The target is YoeB, a putative mRNA interferase from Bacteroidota. Its binding site centres on two helices and the loop between them, where lysines sit among hydrophobic side chains.

Target sequence: MEVIYSEKAQKDREFWKKSGNKAIMNKISALIEDIQLHPYEGLGKPEQLKHQLSGRWSRRINKEHRIIYKVTEENTIEILDILSLKGHYE

The binder is an antibody Fv, numbered sequentially along each chain rather than by an antibody scheme.

Starting design: VH: QVQLVESGGGVVQPGRSLRLSCAASGFTLSDSFMHWVRQAPGKGLEWVAVMASYFGPKDYVDSVKGRFTISRDNSKNTLYLQMNRLRAEDTAVYYCAREIISYSGVFFIIPGLGEYVWGQGTTVTVSS VL: DIQMTQSPSSLSASVGDRVTITCRASQGIFKFLGWYQQKPGKAPKRLIYAASNLESGVPSRFSGSGSGTEFTLTISSVQPEDFVTYYCLQTLQTPLTFGGGTKVEIK

Computed backbone of the complex, before any changes:
Amino acid sequence: MEVIYSEKAQKDREFWKKSGNKAIMNKISALIEDIQLHPYEGLGKPEQLKHQLSGRWSRRINKEHRIIYKVTEENTIEILDILSLKGHYE
Amino acid sequence: QVQLVESGGGVVQPGRSLRLSCAASGFTLSDSFMHWVRQAPGKGLEWVAVMASYFGPKDYVDSVKGRFTISRDNSKNTLYLQMNRLRAEDTAVYYCAREIISYSGVFFIIPGLGEYVWGQGTTVTVSS
Amino acid sequence: DIQMTQSPSSLSASVGDRVTITCRASQGIFKFLGWYQQKPGKAPKRLIYAASNLESGVPSRFSGSGSGTEFTLTISSVQPEDFVTYYCLQTLQTPLTFGGGTKVEIK
């Protein structure tokens, strides 16, 4: 599936790039690849979000951070947030 | 076109200091994760240190923490390894290596699949 | 830290033999594993990146497989120039860690 990044997610990519945190950057890469292959299952404890965030999904990067994404009507993966804190989308 | 050339190795007594240099050409150091890797005579490869791109953090193997410092001079496009309080077990060929960041649109911020380019190495011998 | 266990430490083969080298990671590293070749007196050269991708200019007799914790380098028909030492490297996180190496020797 094709992957696109929201304006927020693009800023989050730049944040992680500048952080130099190799473990987190590599985890994000593994998670995005896994999302492309099977958006609703796999690595990082996939979880569908509730209420006004319905249709969005999360994957755990670590204890504190999540990737927030959705599958569009065009069957494209949209990465919405890569710096989301635990609890902000729950 | 990417080339890395190490220098500054030599024979020194235990407790002394050396500074290794890694001159880079064909790319800008600040765009890459830069590594030091060493190999003791007759032994396997051991990762020593990294300096992340931009203002990113540095990290070291435990055996050199507090003694070795990785740094760079962007105006000279040169990476350094300051080695203080050298020990016999620091005897090795020291390589610098560049982790090349892919600018693929999908994984721009995710550099972990990049190519590695190595220098030829410089030899450090710590003996009395 | 992630420990890499590489086996065997050495092996003997004849030209044309199929050679298999394995690495096991002490924890999951996804596909963040490279395979390196090192000739005596030379810097290491990467053969395989991301567990299974062949580096440009590397002969097609080399292949890599695996993900997670178990990884394999295969030389389908070993050639005279392949009798050197091989290392795996995990690149998921620091400290980066090499396997102990495998010396491939002519029988």

Nothing here is measured: every structure and every effect on binding is a model's prediction.

## Trial 1: Light-chain 30

Is light-chain F30T bad news for binding?

Result: Yes, predicted binding falls sharply. Phe30, in CDR-L1, lies against the target's Lys27, Ala30 and Leu43. With threonine, the binder cannot be placed reliably, probably because a small polar side chain cannot cover this greasy patch.

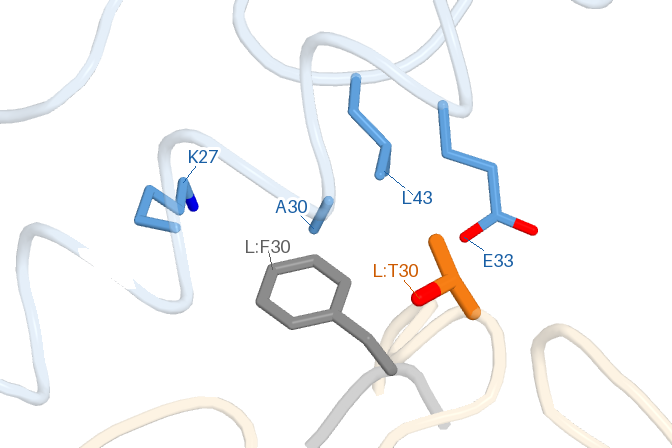
Light-chain F30T beside target Lys27, Ala30, Glu33 and Leu43, with the old side chain gray, the new one orange and target residues blue. Dashes in these pictures mark polar contacts in a single prediction; the discussion ignores those that don't recur across predictions.

## Trial 2: Heavy-chain 109

If heavy-chain I109T were made, would binding suffer?

Result: No, it is predicted to hold about steady. Ile109, in CDR-H3, has no consistent target contact, and threonine only grazes the target's Asn26 and Ser29, so little seems at stake. Isoleucine stays.

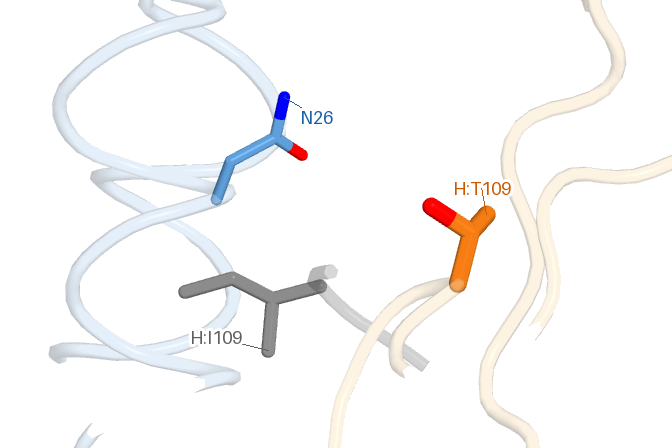
Heavy-chain I109T near target Asn26, with the old binder overlaid on the new pose.

## Trial 3: Heavy-chain 109 and 110, light-chain 30

Are heavy-chain I109Q and I110F with light-chain F30V an upgrade?

Result: No, a predicted downgrade. Position 109 remains disengaged, 110 gives up the target's Met25 to brush Asn26 and Ser29, and light-chain Val30 loses the phenylalanine's contacts. Heavy-chain Ile101 gains target Lys17. Losing Phe30 is a plausible cause, given trial 1.

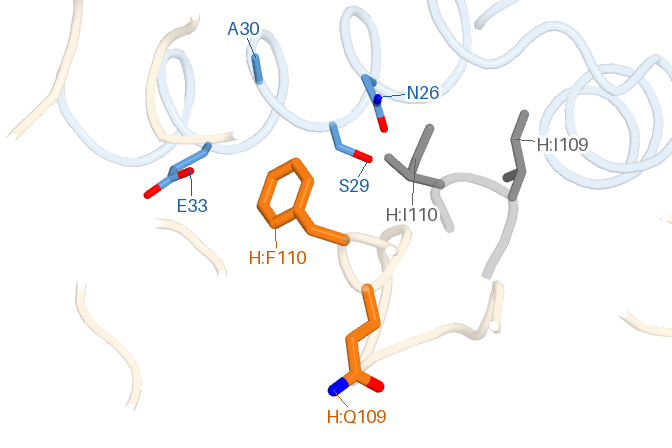
Heavy-chain I110F and I109Q near target Asn26, Ser29, Ala30 and Glu33, with the old binder overlaid on the new pose.

## Trial 4: Heavy-chain 57

Does heavy-chain P57Q spell trouble?

Result: Yes, modelled binding weakens. Pro57, in CDR-H2, rests on Gly20 in the target's loop, whereas glutamine touches Ser19 instead. Glycine leaves the backbone exposed for close packing, which may be worth keeping.

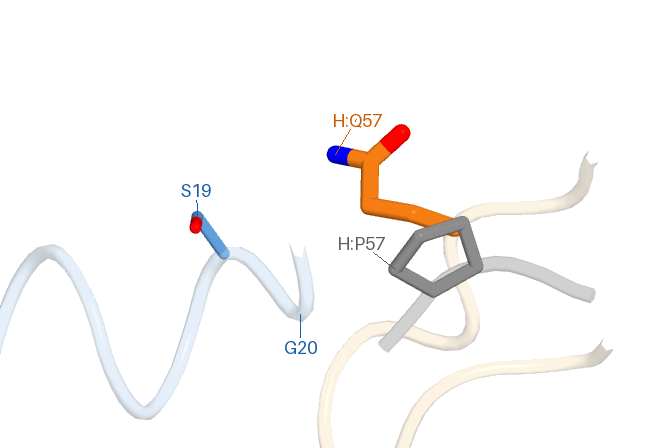
Heavy-chain P57Q beside target Ser19 and Gly20.

## Trial 5: Heavy-chain 33, 52 and 106

Would binding suffer with heavy-chain F33Y, A52P and V106L?

Result: Yes, it is predicted to suffer. Tyr33, in CDR-H1, adds a hydrogen bond to the target's Gly20 backbone but loses Met25. Pro52 drops alanine's contact with Gly20, while Leu106 keeps the backbone bond to Tyr5. Heavy-chain Phe108 trades target Lys17 for Ile28, and light-chain Leu96 leaves Lys22. The lost packing may outweigh the new bond.

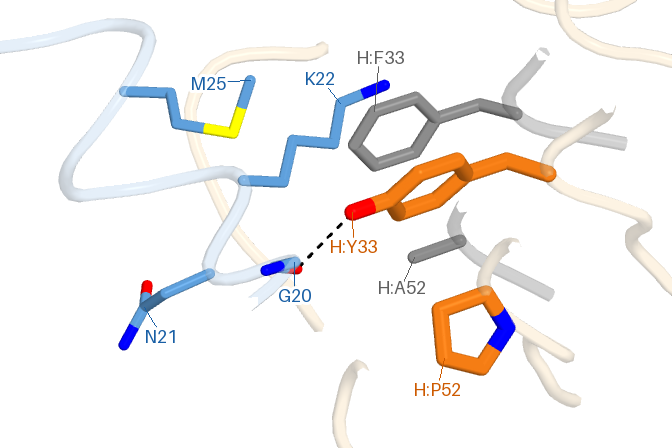
Heavy-chain F33Y and A52P near target Gly20, Asn21, Lys22 and Met25.

## Trial 6: Heavy-chain 56 and 111, light-chain 32

Do heavy-chain G56T and P111Y with light-chain F32L make an upgrade?

Result: No, a predicted downgrade, with no dependable pose. Previously, Gly56 skims the target's Ser19, Pro111 has no lasting contact, and Phe32 covers Asn26. Replacing glycine and proline could reshape their loops, and leucine lacks a flat ring, but these effects cannot be separated.

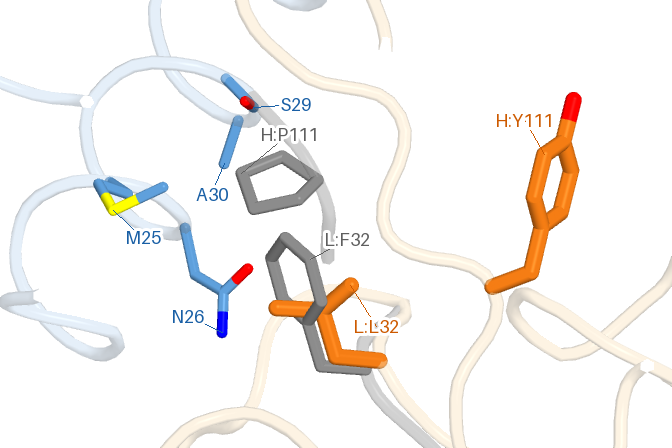
Light-chain F32L and heavy-chain P111Y near target Met25, Asn26, Ser29 and Ala30.

## Trial 7: Heavy-chain 33, light-chain 32 and 92

May we ask whether heavy-chain F33R with light-chain F32Y and L92Y is bad news?

Result: It is: predicted binding drops steeply and the pose becomes uncertain. Phe33 had covered the target's Gly20, Lys22 and Met25, while Phe32 and the Leu92 backbone held Asn26. Arginine beside Lys22 could be repelled, though the tyrosines may contribute.

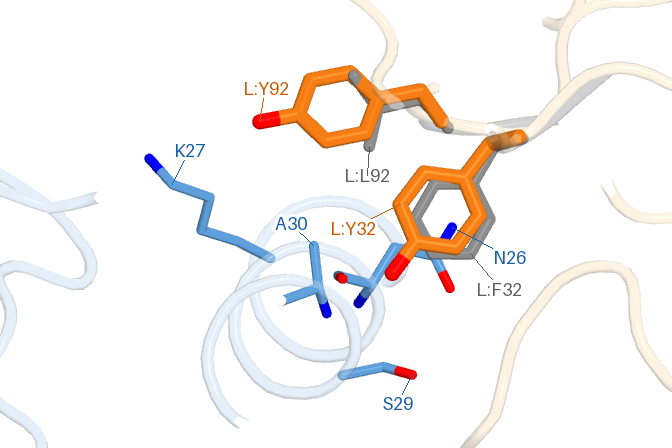
Light-chain F32Y and L92Y overlaid on the earlier pose, near target Asn26, Lys27, Ser29 and Ala30.

## Trial 8: Heavy-chain 57

If heavy-chain P57R were made, would binding suffer?

Result: No, predicted binding actually improves. Unlike glutamine, arginine keeps the contact with target Gly20 and extends to Asn21, suggesting that its reach suits this loop. In CDR-H3, Ser104 gains a backbone hydrogen bond to target Arg13, Phe107 meets Gln36, and Phe108 meets Ile28. This becomes the best design so far.

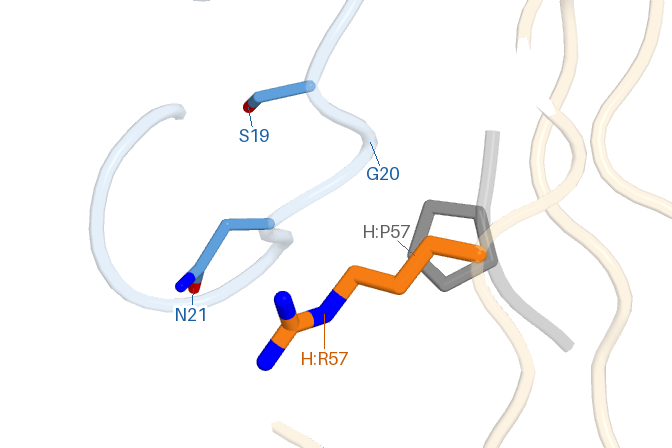
Heavy-chain P57R beside target Ser19, Gly20 and Asn21.

## Trial 9: Heavy-chain 55 and 108, light-chain 32

Are heavy-chain F55Q and F108V with light-chain F32N an upgrade?

Result: No, a large predicted downgrade, without a trustworthy pose. Three rings disappear: Phe55 from the target's Lys18, Phe32 from Asn26, and Phe108 from a patch formed by Arg13, Trp16, Lys17, Met25 and Ile28. Smaller or polar replacements probably cannot cover those surfaces.

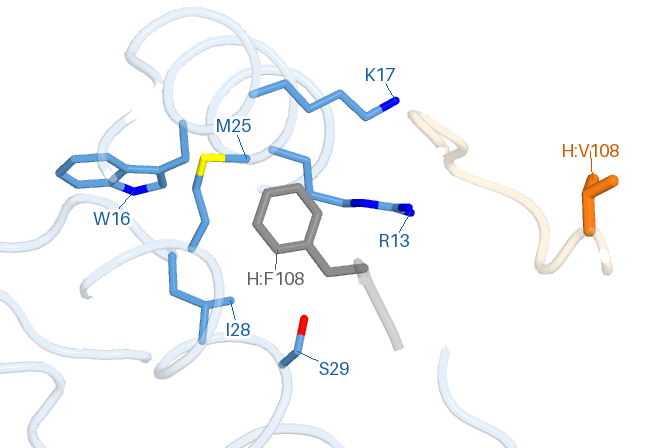
Heavy-chain F108V overlaid on the earlier pose, near target Arg13, Trp16, Lys17, Met25, Ile28 and Ser29.

## Trial 10: Heavy-chain 103

Is heavy-chain Y103F bad news?

Result: No, the prediction is neither good nor bad. This CDR-H3 ring keeps target Lys17 but loses Met25, and heavy-chain Phe107 leaves Gln36. The hydroxyl appears dispensable, but the mutation is not kept here.

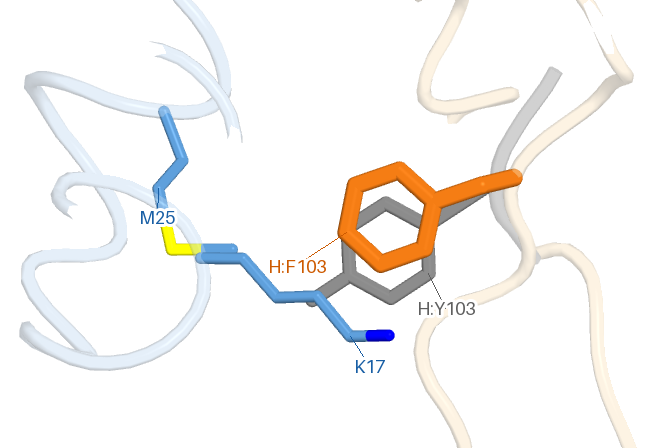
Heavy-chain Y103F beside target Lys17 and Met25.

## Trial 11: Heavy-chain 57, 104 and 108

Would heavy-chain R57S, S104A and F108M hurt binding?

Result: Yes, the predicted loss is severe, and no convincing pose emerges. Arg57 had covered the target's Gly20 and Asn21, Ser104 had bonded through its backbone to Arg13, and Phe108 had occupied the patch around Trp16. Serine's short reach and methionine's flexibility are both suspects.

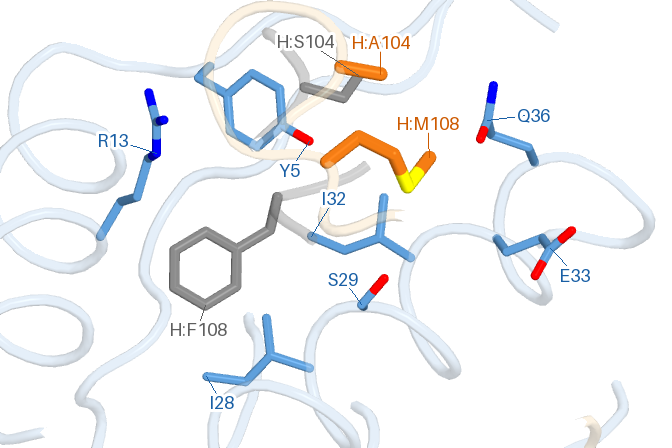
Heavy-chain F108M and S104A near target Tyr5, Arg13, Ile28, Ser29, Ile32, Glu33 and Gln36.

## Trial 12: Heavy-chain 103, light-chain 92 and 96

Is heavy-chain Y103F with light-chain L92F and L96E an upgrade?

Result: Yes, a predicted upgrade. In CDR-L3, Phe92 retains the backbone bond to target Asn26 and adds packing against Asn26 and Lys27. Glu96 turns a packing contact with Lys22 into a salt bridge. Heavy-chain Phe103 keeps Lys17 and Met25, though Ser104 loses its bond to Arg13. Since Y103F alone was neutral, the light-chain pair probably supplies the gain. All three carry forward.

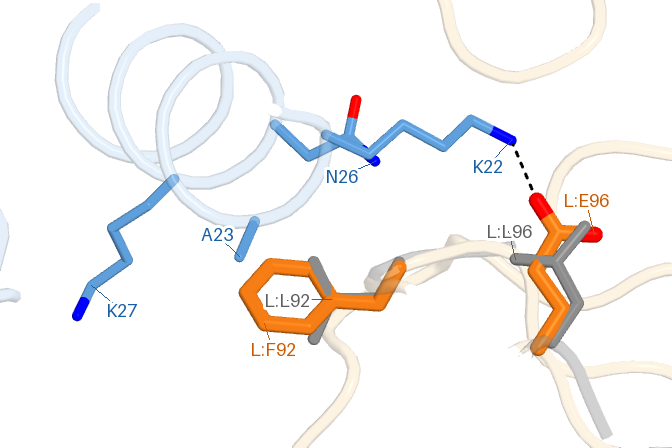
Light-chain L92F and L96E near target Lys22, Ala23, Asn26 and Lys27.

## Trial 13: Heavy-chain 33, 104 and 105

Do heavy-chain F33W, S104L and G105D spell bad news?

Result: No, the prediction is good news. Trp33 keeps the target's Gly20 and Lys22. Where serine had disengaged, Leu104 nestles against Tyr5, Arg13, Ser29 and Ile32 and restores the backbone bond to Arg13. Asp105 loses glycine's faint contacts, while heavy-chain Ala52 and Ile109 release Gly20 and Met25, respectively. Leucine's packing is a likely, but unisolated, explanation. All three join the best design so far.

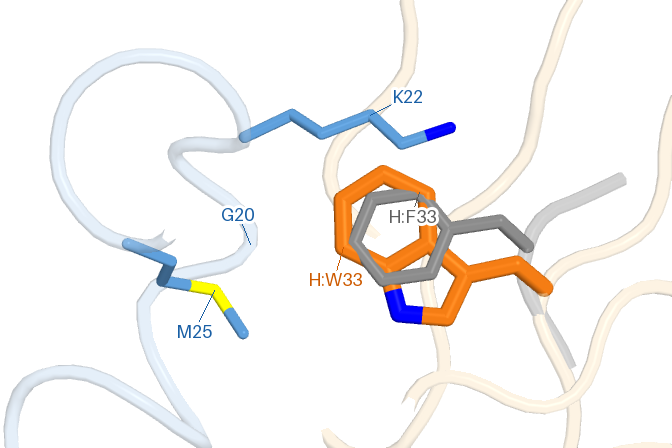
Heavy-chain F33W beside target Gly20, Lys22 and Met25.

## Trial 14: Heavy-chain 54 and 99, light-chain 32

With heavy-chain Y54K and E99H plus light-chain F32L, would binding suffer?

Result: Yes, heavily in the prediction, and the pose is unresolved. Tyr54 had hydrogen-bonded to target Lys17 and lain against Lys17 and Lys18, where another lysine could be repelled. His99 removes an acidic partner of Lys22, and Leu32 removes the ring over Asn26.

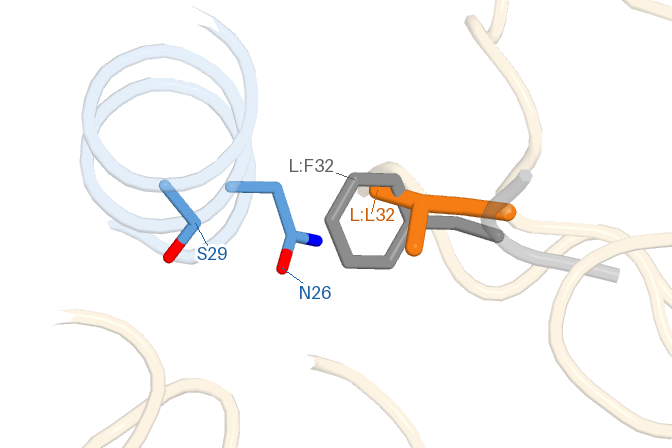
Light-chain F32L beside target Asn26 and Ser29.

## Trial 15: Heavy-chain 55, light-chain 92 and 96

Are heavy-chain F55A with light-chain F92L and E96Q an upgrade?

Result: No, a major predicted downgrade. Ala55 scarcely reaches target Lys18, Leu92 keeps only its backbone bond to Asn26, and neutral Gln96 forfeits the Lys22 salt bridge. Light-chain Lys31 and Thr94 also lose Glu33 and Lys22, respectively. New packing by heavy-chain Phe107 and Ile109 apparently cannot compensate.

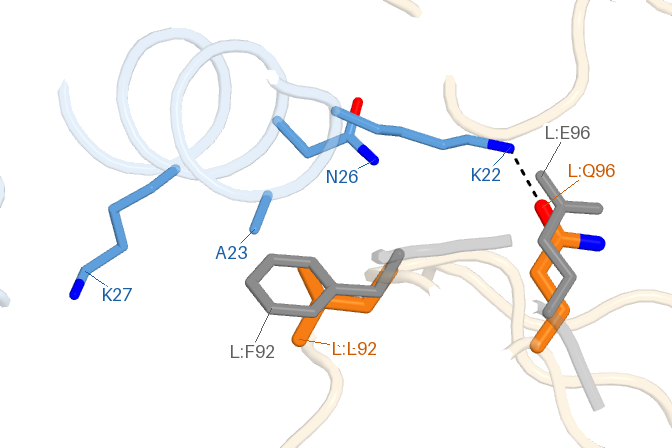
Light-chain F92L and E96Q near target Lys22, Ala23, Asn26 and Lys27.

## Trial 16: Heavy-chain 57, light-chain 32 and 92

Is heavy-chain R57T with light-chain F32Q and F92Q bad news?

Result: Yes, computed binding weakens. Thr57 bonds to the target's Ser19 backbone instead of Gly20's and stops covering Gly20 and Asn21. Gln32 still touches Asn26, but Gln92 retains only its backbone bond, and light-chain Thr94 leaves Lys22. Heavy-chain Phe103 and Asp105 gain bonds to Arg13, seemingly too little to offset the lost packing.

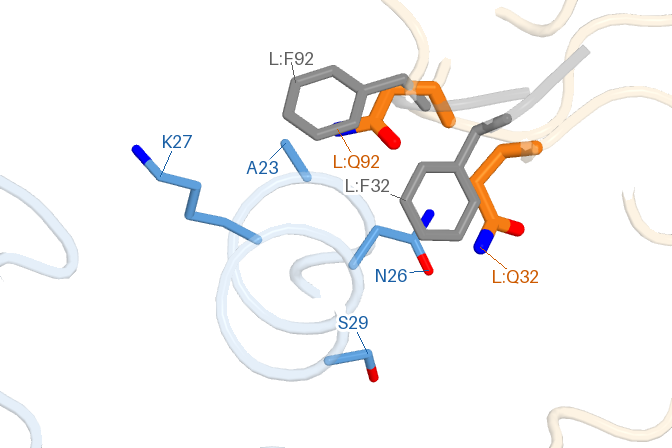
Light-chain F92Q and F32Q near target Ala23, Asn26, Lys27 and Ser29.

## Trial 17: Heavy-chain 33 and 55, light-chain 30

If heavy-chain W33F and F55Y with light-chain F30R were made, would binding suffer?

Result: Yes, predicted binding falls greatly. Both heavy-chain rings keep their partners, but Arg30 abandons the target's Lys27, Ala30 and Leu43, merely grazing Asn26 and Ser29. The pose shifts: heavy-chain Phe107 and Ile109 gain contacts, while Tyr54 and Arg57 lose packing and light-chain Lys31 loses its salt bridge. Trial 1 makes losing Phe30 the leading suspect.

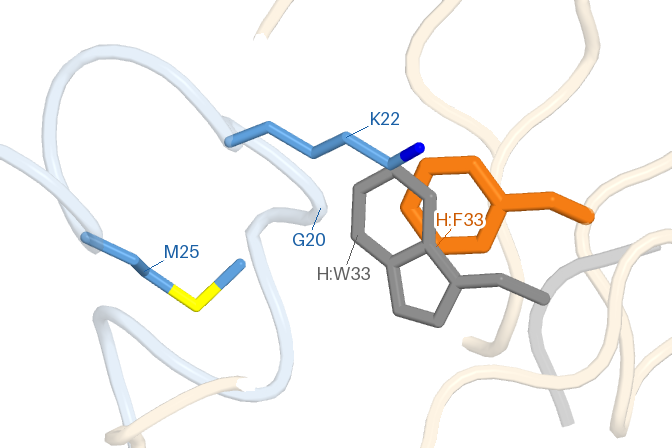
Heavy-chain W33F beside target Gly20, Lys22 and Met25.

## What the target wants

The overall best design comes from trial 13, with a confidently modelled interface and far better predicted binding than the start. It carries heavy-chain F33W, P57R, Y103F, S104L and G105D, and light-chain L92F and L96E.

Final design: VH: QVQLVESGGGVVQPGRSLRLSCAASGFTLSDSWMHWVRQAPGKGLEWVAVMASYFGRKDYVDSVKGRFTISRDNSKNTLYLQMNRLRAEDTAVYYCAREIISFLDVFFIIPGLGEYVWGQGTTVTVSS VL: DIQMTQSPSSLSASVGDRVTITCRASQGIFKFLGWYQQKPGKAPKRLIYAASNLESGVPSRFSGSGSGTEFTLTISSVQPEDFVTYYCLQTFQTPETFGGGTKVEIK

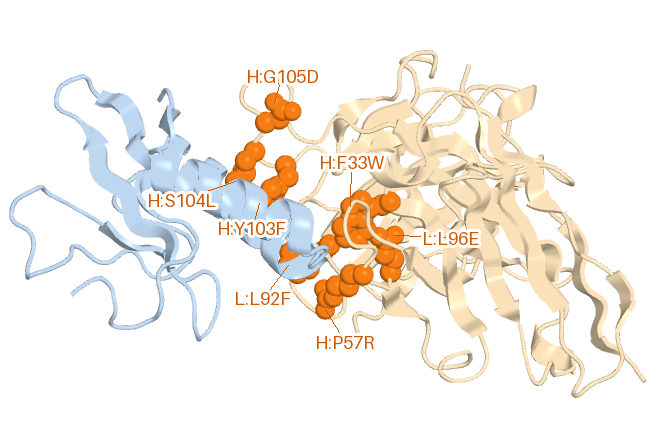
The final complex, with the target pale blue, the binder pale orange and side chains that differ from the start as orange spheres.

In the heavy chain, the predictions favor rings at 33, 54 and 55, against the target's Gly20, Lys22, Lys17 and Lys18, and a long arginine at 57 across Gly20 and Asn21. Hydrophobic CDR-H3 side chains cover the helices: Phe103 ends up on the Trp16 patch earlier held by Phe108, and Leu104 sits by Tyr5 and Ile32.

In the light chain, they favor phenylalanine at 30 over target Lys27, Ala30 and Leu43, and at 32 and 92 around Asn26, which the backbones of 91 and 92 also hydrogen-bond. Heavy-chain Glu99 and light-chain Glu96 pair with target Lys22, and light-chain Lys31 with Glu33.

The predictions discourage shrinking the contacting rings, neutralizing those glutamates, or replacing rings with positive charges beside the target's lysines. The evidence is most direct at light-chain 30 and heavy-chain 57, where single mutations change the outcome; the other preferences are inferred from combinations and modelled contacts.